Engineer: This site on an AlpA family transcriptional regulator from Desulfovibrionaceae mixes leucines and aromatics with charged side chains and loop backbone. How does a nanobody cover the greasy parts while satisfying the polar ones?

Target: MPTKKSNDSSGADLKILHQTLPPIIARKDVQLYLGGLISSGYLANLDSQGRGPKSIKSGRRVAYLRGDLITWLESWLQG

Starting nanobody: QVQLVESGGGLVQAGGTLKLSCAASGSSSKFLLMAWYRQAPGKQRELVASIIFGKYIYYADSVKGRFTISKDNAENTLYLRMNSLKPEDTAVYYCKASARYGYGAEIYWGQGTQVTVSS

Predicted complex (target, then binder):
């Protein structure tokens, strides 16, 4: 038998973010939207380790689509 | 490490009020997410309410308008004030927290507190 200790499948934990985040979030601004708890430097470090959110690059800037950031947050916050 | 201890459960009549507490001990870690879950016998554990990044609050539809989640950062304690309780709210209530640990996050669960609402 199973197994998963987290069958609390609400997904609703982060649904509010779809309503509150802009469609594209520049990495430099991410800390503003995430309560000061995840900085742009932290995300850059995770990206260098292959563990960060899927990103898009536009010239010299890095950004995240809202959906990709939330998908990453869902996995990352659950451990 | 971090331990979460729930308290404040008990037996209450329908229409009553309870306030649950979840004290975090063993660390003063900042939490990325704190939440209340509940599990009734024979059912899956379900999210009741959460605070995300200290600012985004979610409530399950079944408790909106009746329950209020809050956090006291000085006491590092999460609360759930439950008004207008119904027999359907009967469950073990669990505290959950997610905290940053290095380049990842770590999840903590409490052992739960029983809430029983009689008709």
């Amino acid at each position: 038998m199973p197994t998963k200790k987290s069958n609390d499948s609400s997904g609703a934990d982060l649904k509010i973010l779809h309503q509150t985040l802009p469609p594209i979030i520049a990495r430099k601004d991410v800390q503003l939207y995430l309560g000061g708890l995840i900085s742009s430097g932290y995300l850059a470090n995770l990206d260098s380790q292959g563990r960060g959110p899927k990103s898009i690059k536009s010239g010299r800037r890095v950004a995240y689509l809202r959906g990709d950031l939330i998908t990453w947050l869902e996995s990352w916050l659950q451990g | 490490q971090v331990q979460l201890v729930e308290s404040g459960g008990g037996l209450v009549q329908a229409g009553g009020t309870l306030k649950l507490s979840c004290a975090a001990s063993g660390s003063s870690s900042k939490f990325l997410l704190m939440a209340w879950y509940r599990q009734a016998p024979g059912k899956q554990r379900e999210l009741v309410a959460s605070i995300i990044f200290g600012k985004y609050i979610y409530y399950a539809d079944s408790v909106k308008g009746r329950f209020t989640i809050s956090k006291d950062n000085a006491e590092n304690t999460l609360y759930l004030r439950m008004n207008s309780l119904k027999p359907e709210d009967t469950a073990v209530y669990y505290c959950k927290a997610s905290a940053r640990y290095g380049y990842g996050a770590e999840i903590y669960w409490g052992q739960g507190t029983q809430v029983t609402v009689s008709s």

Analyst: Each mutant tests that against the baseline, the best design so far. All structures and binding outcomes here are computed, not measured. Numbering runs sequentially along each chain, without an antibody scheme.

Engineer: Is binding lower or higher after G104→N in CDR3?

Analyst: Higher, as predicted, so it enters the baseline. The glycine backbone hydrogen-bonds to target Y42; asparagine bonds to target R51 instead, plausibly a better polar anchor.

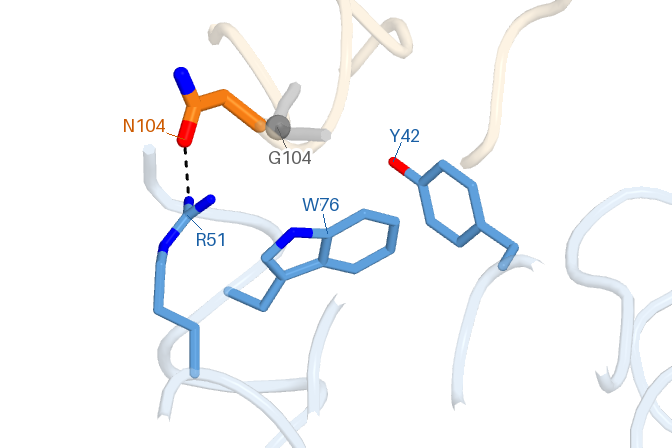
G104→N with target Y42, R51 and W76; close-ups show old side chains gray, new ones orange and target residues blue. Only one of the repeated predictions is pictured each time, with dashes for its possible hydrogen bonds; the text follows the consensus of the predictions, so the two can differ.

Engineer: Does binding survive L32→F/I107→Y intact?

Analyst: No, it weakens in the model. In CDR1, phenylalanine keeps leucine's contacts with target L37, W76 and L77. In CDR3, tyrosine leaves target L77 and Q78 for the target's N-terminal stretch. That may be a poor trade, though either edit could be responsible.

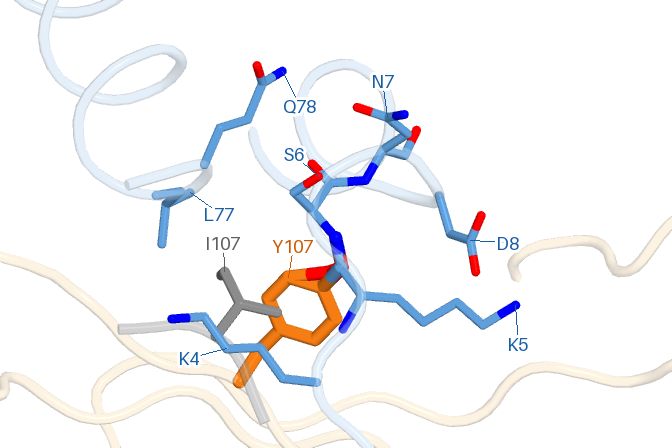
I107→Y with target K4 through D8, L77 and Q78.

Engineer: Would K55→I in CDR2 help or hurt?

Analyst: Neither, by the prediction, and the baseline stays. Both side chains only graze target Y33 and G35, so the charge seems to matter little.

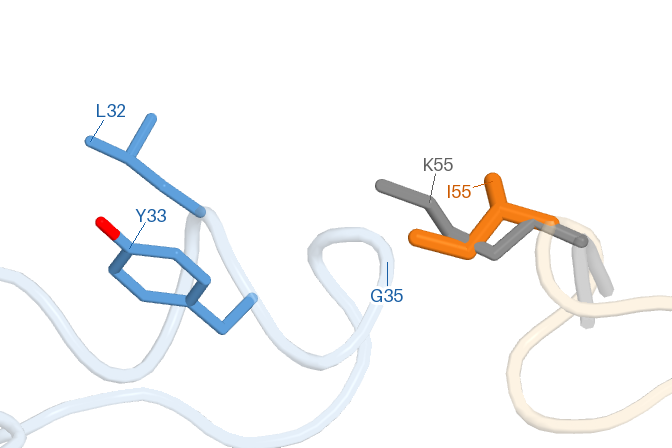
K55→I with target L32, Y33 and G35.

Engineer: Does K30→F/I107→Q improve on the baseline?

Analyst: No, predicted binding declines. Phenylalanine in CDR1 rests on target L37, as lysine does. Glutamine trades packing against target L77 and Q78 for a bond to the L77 backbone, while binder R100 loses target L37 and Y42. The edits' effects can't be separated.

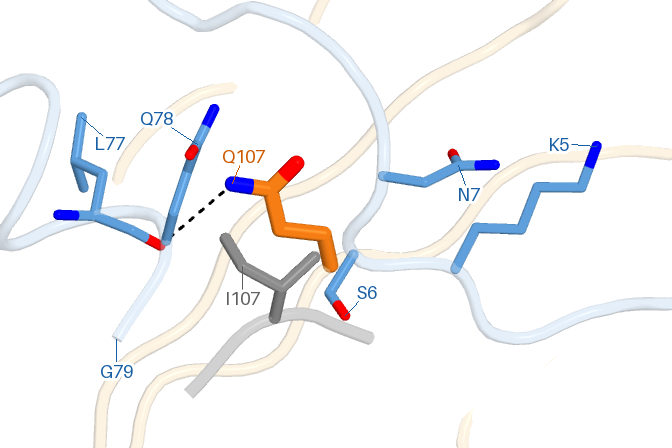
I107→Q with target K5 through N7 and L77 through G79.

Engineer: Before I order I52→V, does it hurt?

Analyst: Yes, modelled binding suffers. The shorter CDR2 side chain keeps target L14 and swaps D13 for L17. Binder R100 again loses target L37 and Y42, so the cost may be indirect.

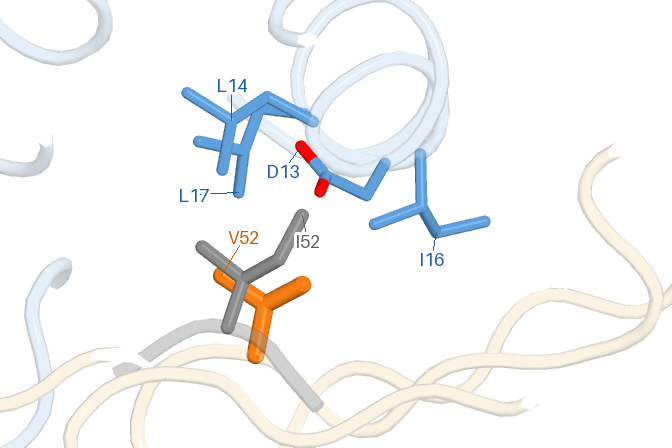
I52→V with target D13, L14, I16 and L17.

Engineer: Is binding lower or higher after Y56→Q?

Analyst: Far lower in the prediction, with no reliable docked arrangement. This CDR2 tyrosine lies against target L17, T20 and Y33 and hydrogen-bonds to the Y33 backbone. Glutamine can form hydrogen bonds but presumably cannot replace the ring's broad nonpolar face.

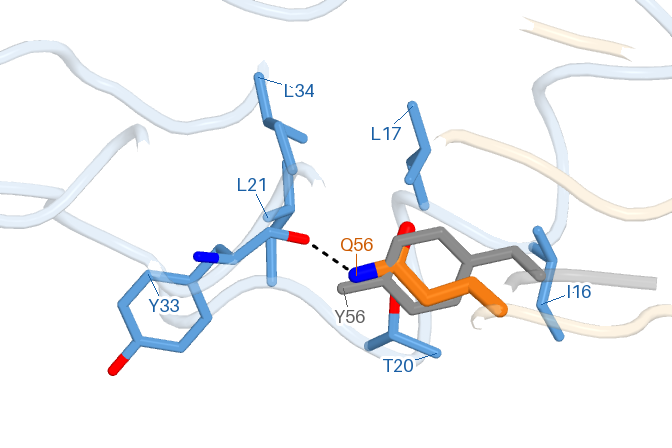
Y56→Q with target I16, L17, T20, L21, Y33 and L34.

Engineer: Does binding survive F31→I/Y56→D?

Analyst: No, it is predicted to weaken sharply, and the placement is uncertain. F31 in CDR1 only brushes target L37, so I suspect the aspartate, which replaces the ring with a charge facing a largely nonpolar patch.

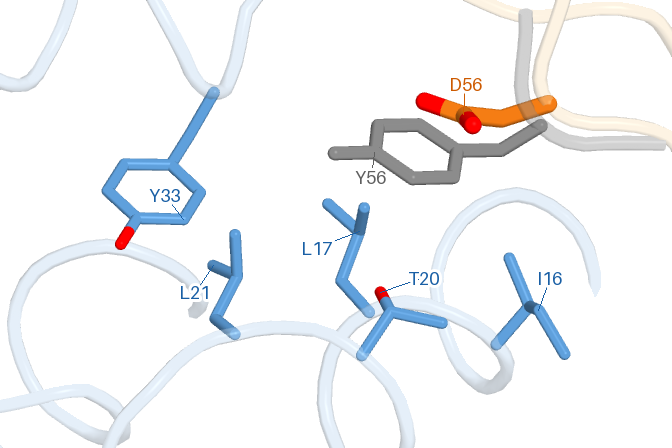
Y56→D, overlaid on the baseline pose, with target I16, L17, T20, L21 and Y33.

Engineer: Would Y103→I/N104→M help or hurt?

Analyst: Hurt badly, the model says. The CDR3 tyrosine sits against target Y42, N45 and L46, hydrogen-bonds to N45, and uses its backbone to bond to R51 and W76. Isoleucine only touches target R51, and methionine loses asparagine's bond there. The loop tip probably loses its polar anchoring.

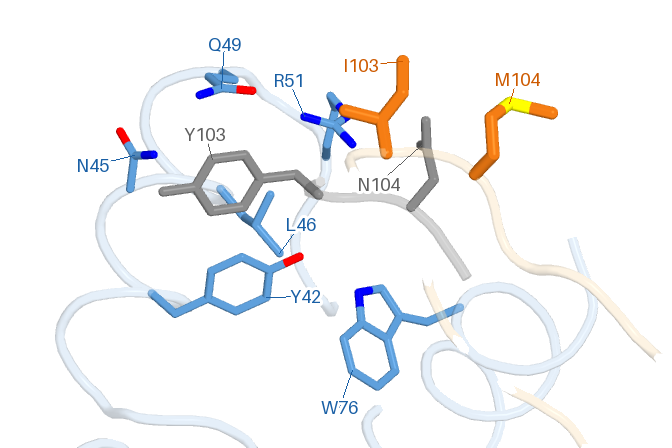
Y103→I/N104→M with target Y42, N45, L46, Q49, R51 and W76.

Engineer: Does K55→N/Y103→L bind better than the baseline?

Analyst: No, computed binding declines. Asparagine loses lysine's faint contacts, and leucine merely skims target R51. Binder N104 is still present, so losing the tyrosine's packing and bonds looks costly in itself.

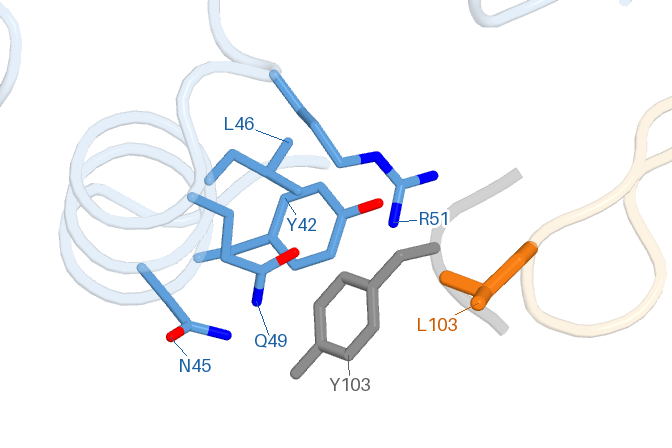
Y103→L with target Y42, N45, L46, Q49 and R51.

Engineer: Before I order F53→Y/Y103→W, does it hurt?

Analyst: Yes, predicted binding suffers greatly, and no dependable pose emerges. F53 in CDR2 nestles among target L34, L37, I38 and L73, where a hydroxyl may lack a partner. Tryptophan is bulkier than tyrosine and lacks its hydroxyl. Either could be the problem.

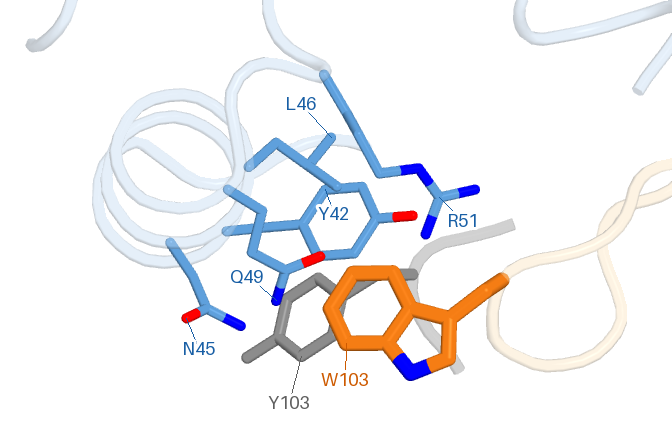
Y103→W with target Y42, N45, L46, Q49 and R51.

Engineer: Is binding lower or higher after S98→N/A99→V in CDR3?

Analyst: Higher in the model, and both edits join the baseline. Asparagine keeps serine's bond to the target L77 backbone, and neither alanine nor valine has a lasting target contact. The contacts don't explain the gain.

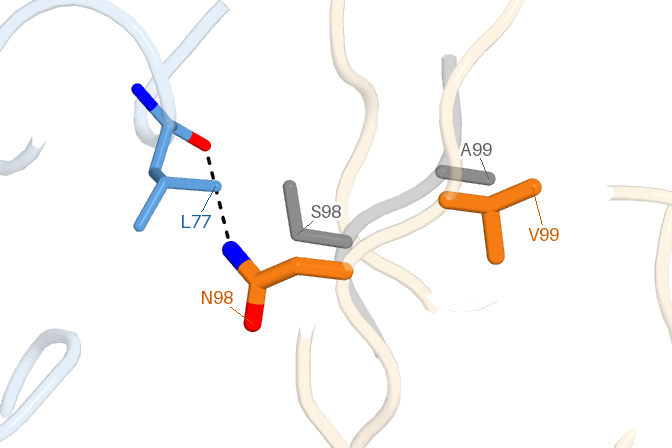
S98→N/A99→V with target L77.

Engineer: Does binding survive Y103→V/Y108→W?

Analyst: No, it weakens greatly in the prediction. Valine holds none of tyrosine's contacts, and binder N98 and R100 lose their bonds to target L77 and L37. Tryptophan, later in CDR3, gains packing on target T3, K4 and K5, apparently too little to compensate.

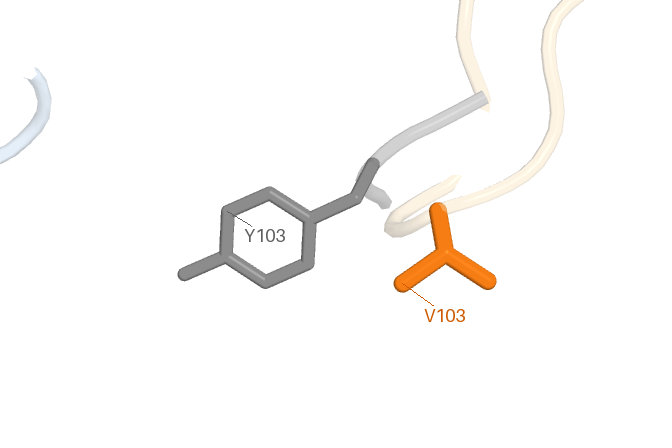
Y103→V, with the baseline binder overlaid on the new pose and no target residue near enough to draw.

Engineer: Would K55→I/I107→P help or hurt?

Analyst: Help, by the prediction, and both are carried forward. At 55, a bond to the target L32 backbone gives way to packing on target G35. Proline keeps the contact with target Q78, and binder A105 gains a backbone-to-backbone bond with target G79. Proline may steady CDR3: K55→I alone is neutral, although on an earlier baseline, so the credit is uncertain.

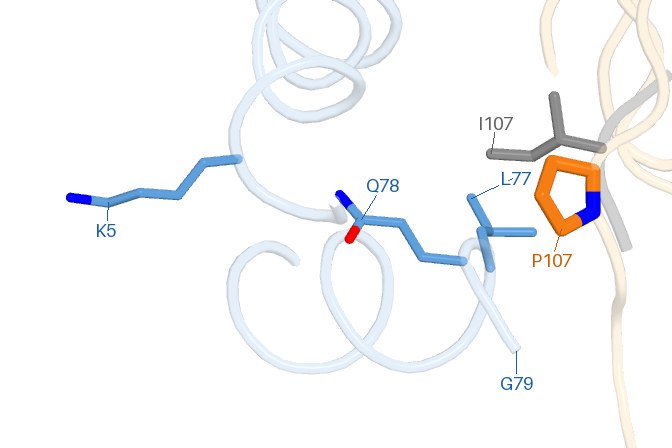
I107→P with target K5, L77, Q78 and G79.

Engineer: Does K96→L/A105→I improve on that baseline?

Analyst: No, modelled binding falls steeply, leaving no trustworthy pose. Both sit in CDR3. Leucine cannot make lysine's hydrogen bond to target S10, and isoleucine may crowd target W76 and L77, where alanine fits. Neither edit is tested alone.

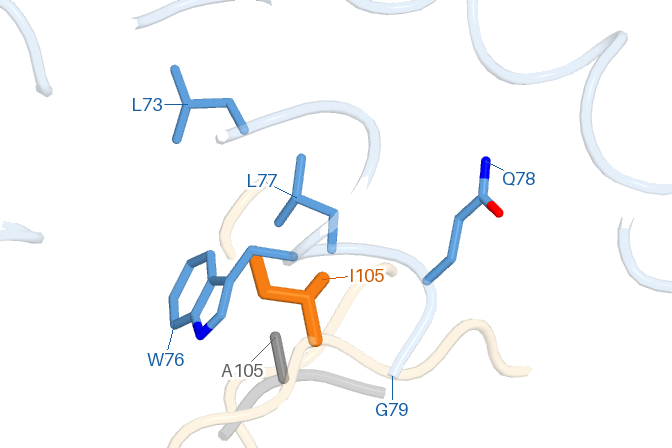
A105→I, overlaid on the baseline pose, with target L73 and W76 through G79.

Engineer: Before I order F31→Y/Y56→L, does it hurt?

Analyst: Yes, binding is expected to suffer. Either ring at 31 only brushes target L37. Leucine at 56 keeps target T20 but loses L17 and Y33, including the backbone bond. Hydrophobicity alone seems not to replace tyrosine.

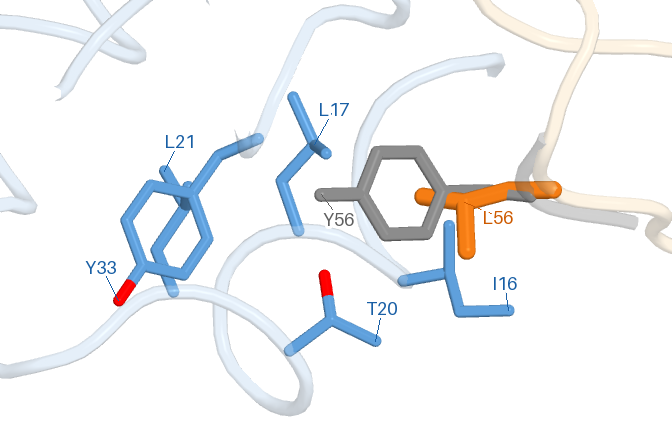
Y56→L with target I16, L17, T20, L21 and Y33.

Engineer: Is binding lower or higher after S28→I/M34→L?

Analyst: Essentially the same in the model, so the baseline stays. Neither CDR1 position engages the target consistently, before or after.

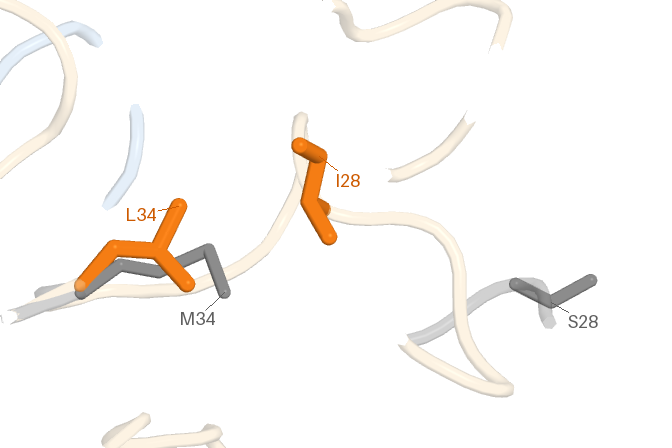
S28→I/M34→L, with the baseline binder overlaid on the new pose and no target residue near enough to draw.

Engineer: Does binding survive K30→S/I52→V?

Analyst: Yes, it is predicted to stay about level, and the edits are not kept. Serine loses a faint touch on target L37. Valine shifts from target L14 to I16 and L17, while binder F53 and Y56 gain packing nearby. That may offset the cost seen with I52→V alone, but both the baseline and the accompanying edit differ.

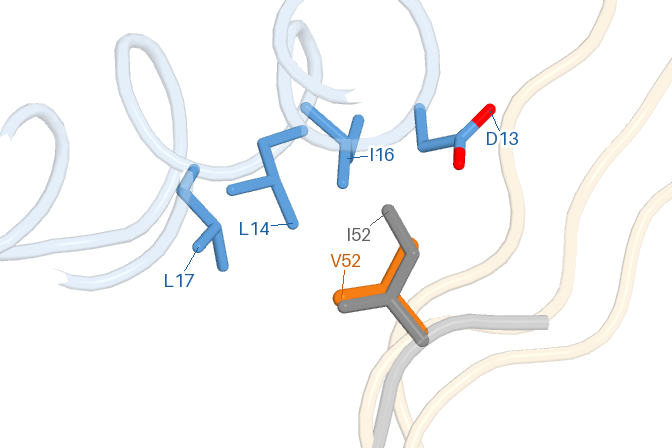
I52→V with target D13, L14, I16 and L17.

Engineer: Which design comes out best?

Analyst: The one carrying K55→I/S98→N/A99→V/G104→N/I107→P. It is predicted to bind far better than the start, with a confidently modelled interface.

Final nanobody: QVQLVESGGGLVQAGGTLKLSCAASGSSSKFLLMAWYRQAPGKQRELVASIIFGIYIYYADSVKGRFTISKDNAENTLYLRMNSLKPEDTAVYYCKANVRYGYNAEPYWGQGTQVTVSS

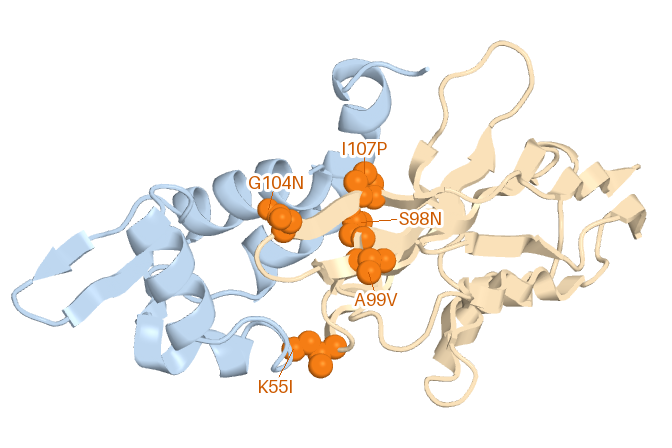
The final complex, with the target pale blue, the binder pale orange and side chains that differ from the start as orange spheres.

Engineer: What does this target want from a binder?

Analyst: The predictions favor tyrosines at binder 56 and 103, each combining ring packing with a hydrogen bond, the first on target L17, T20 and Y33, the second on target Y42, N45 and L46. Every mutant replacing either fares worse, though 103 never changes alone. Binder L32 and F53 cover the nonpolar surface around target L37.

In CDR3, they favor asparagine at 104 for target R51, with R100 and N98 bonding to the target's backbone. Keeping K96 and a small A105 looks prudent, and proline suits 107, on evidence from paired edits. Binder 28, 34 and 55 appear tolerant. Avoid trading the tyrosines for aliphatic or ringless polar side chains, or giving up central contacts to reach the target's N-terminal stretch.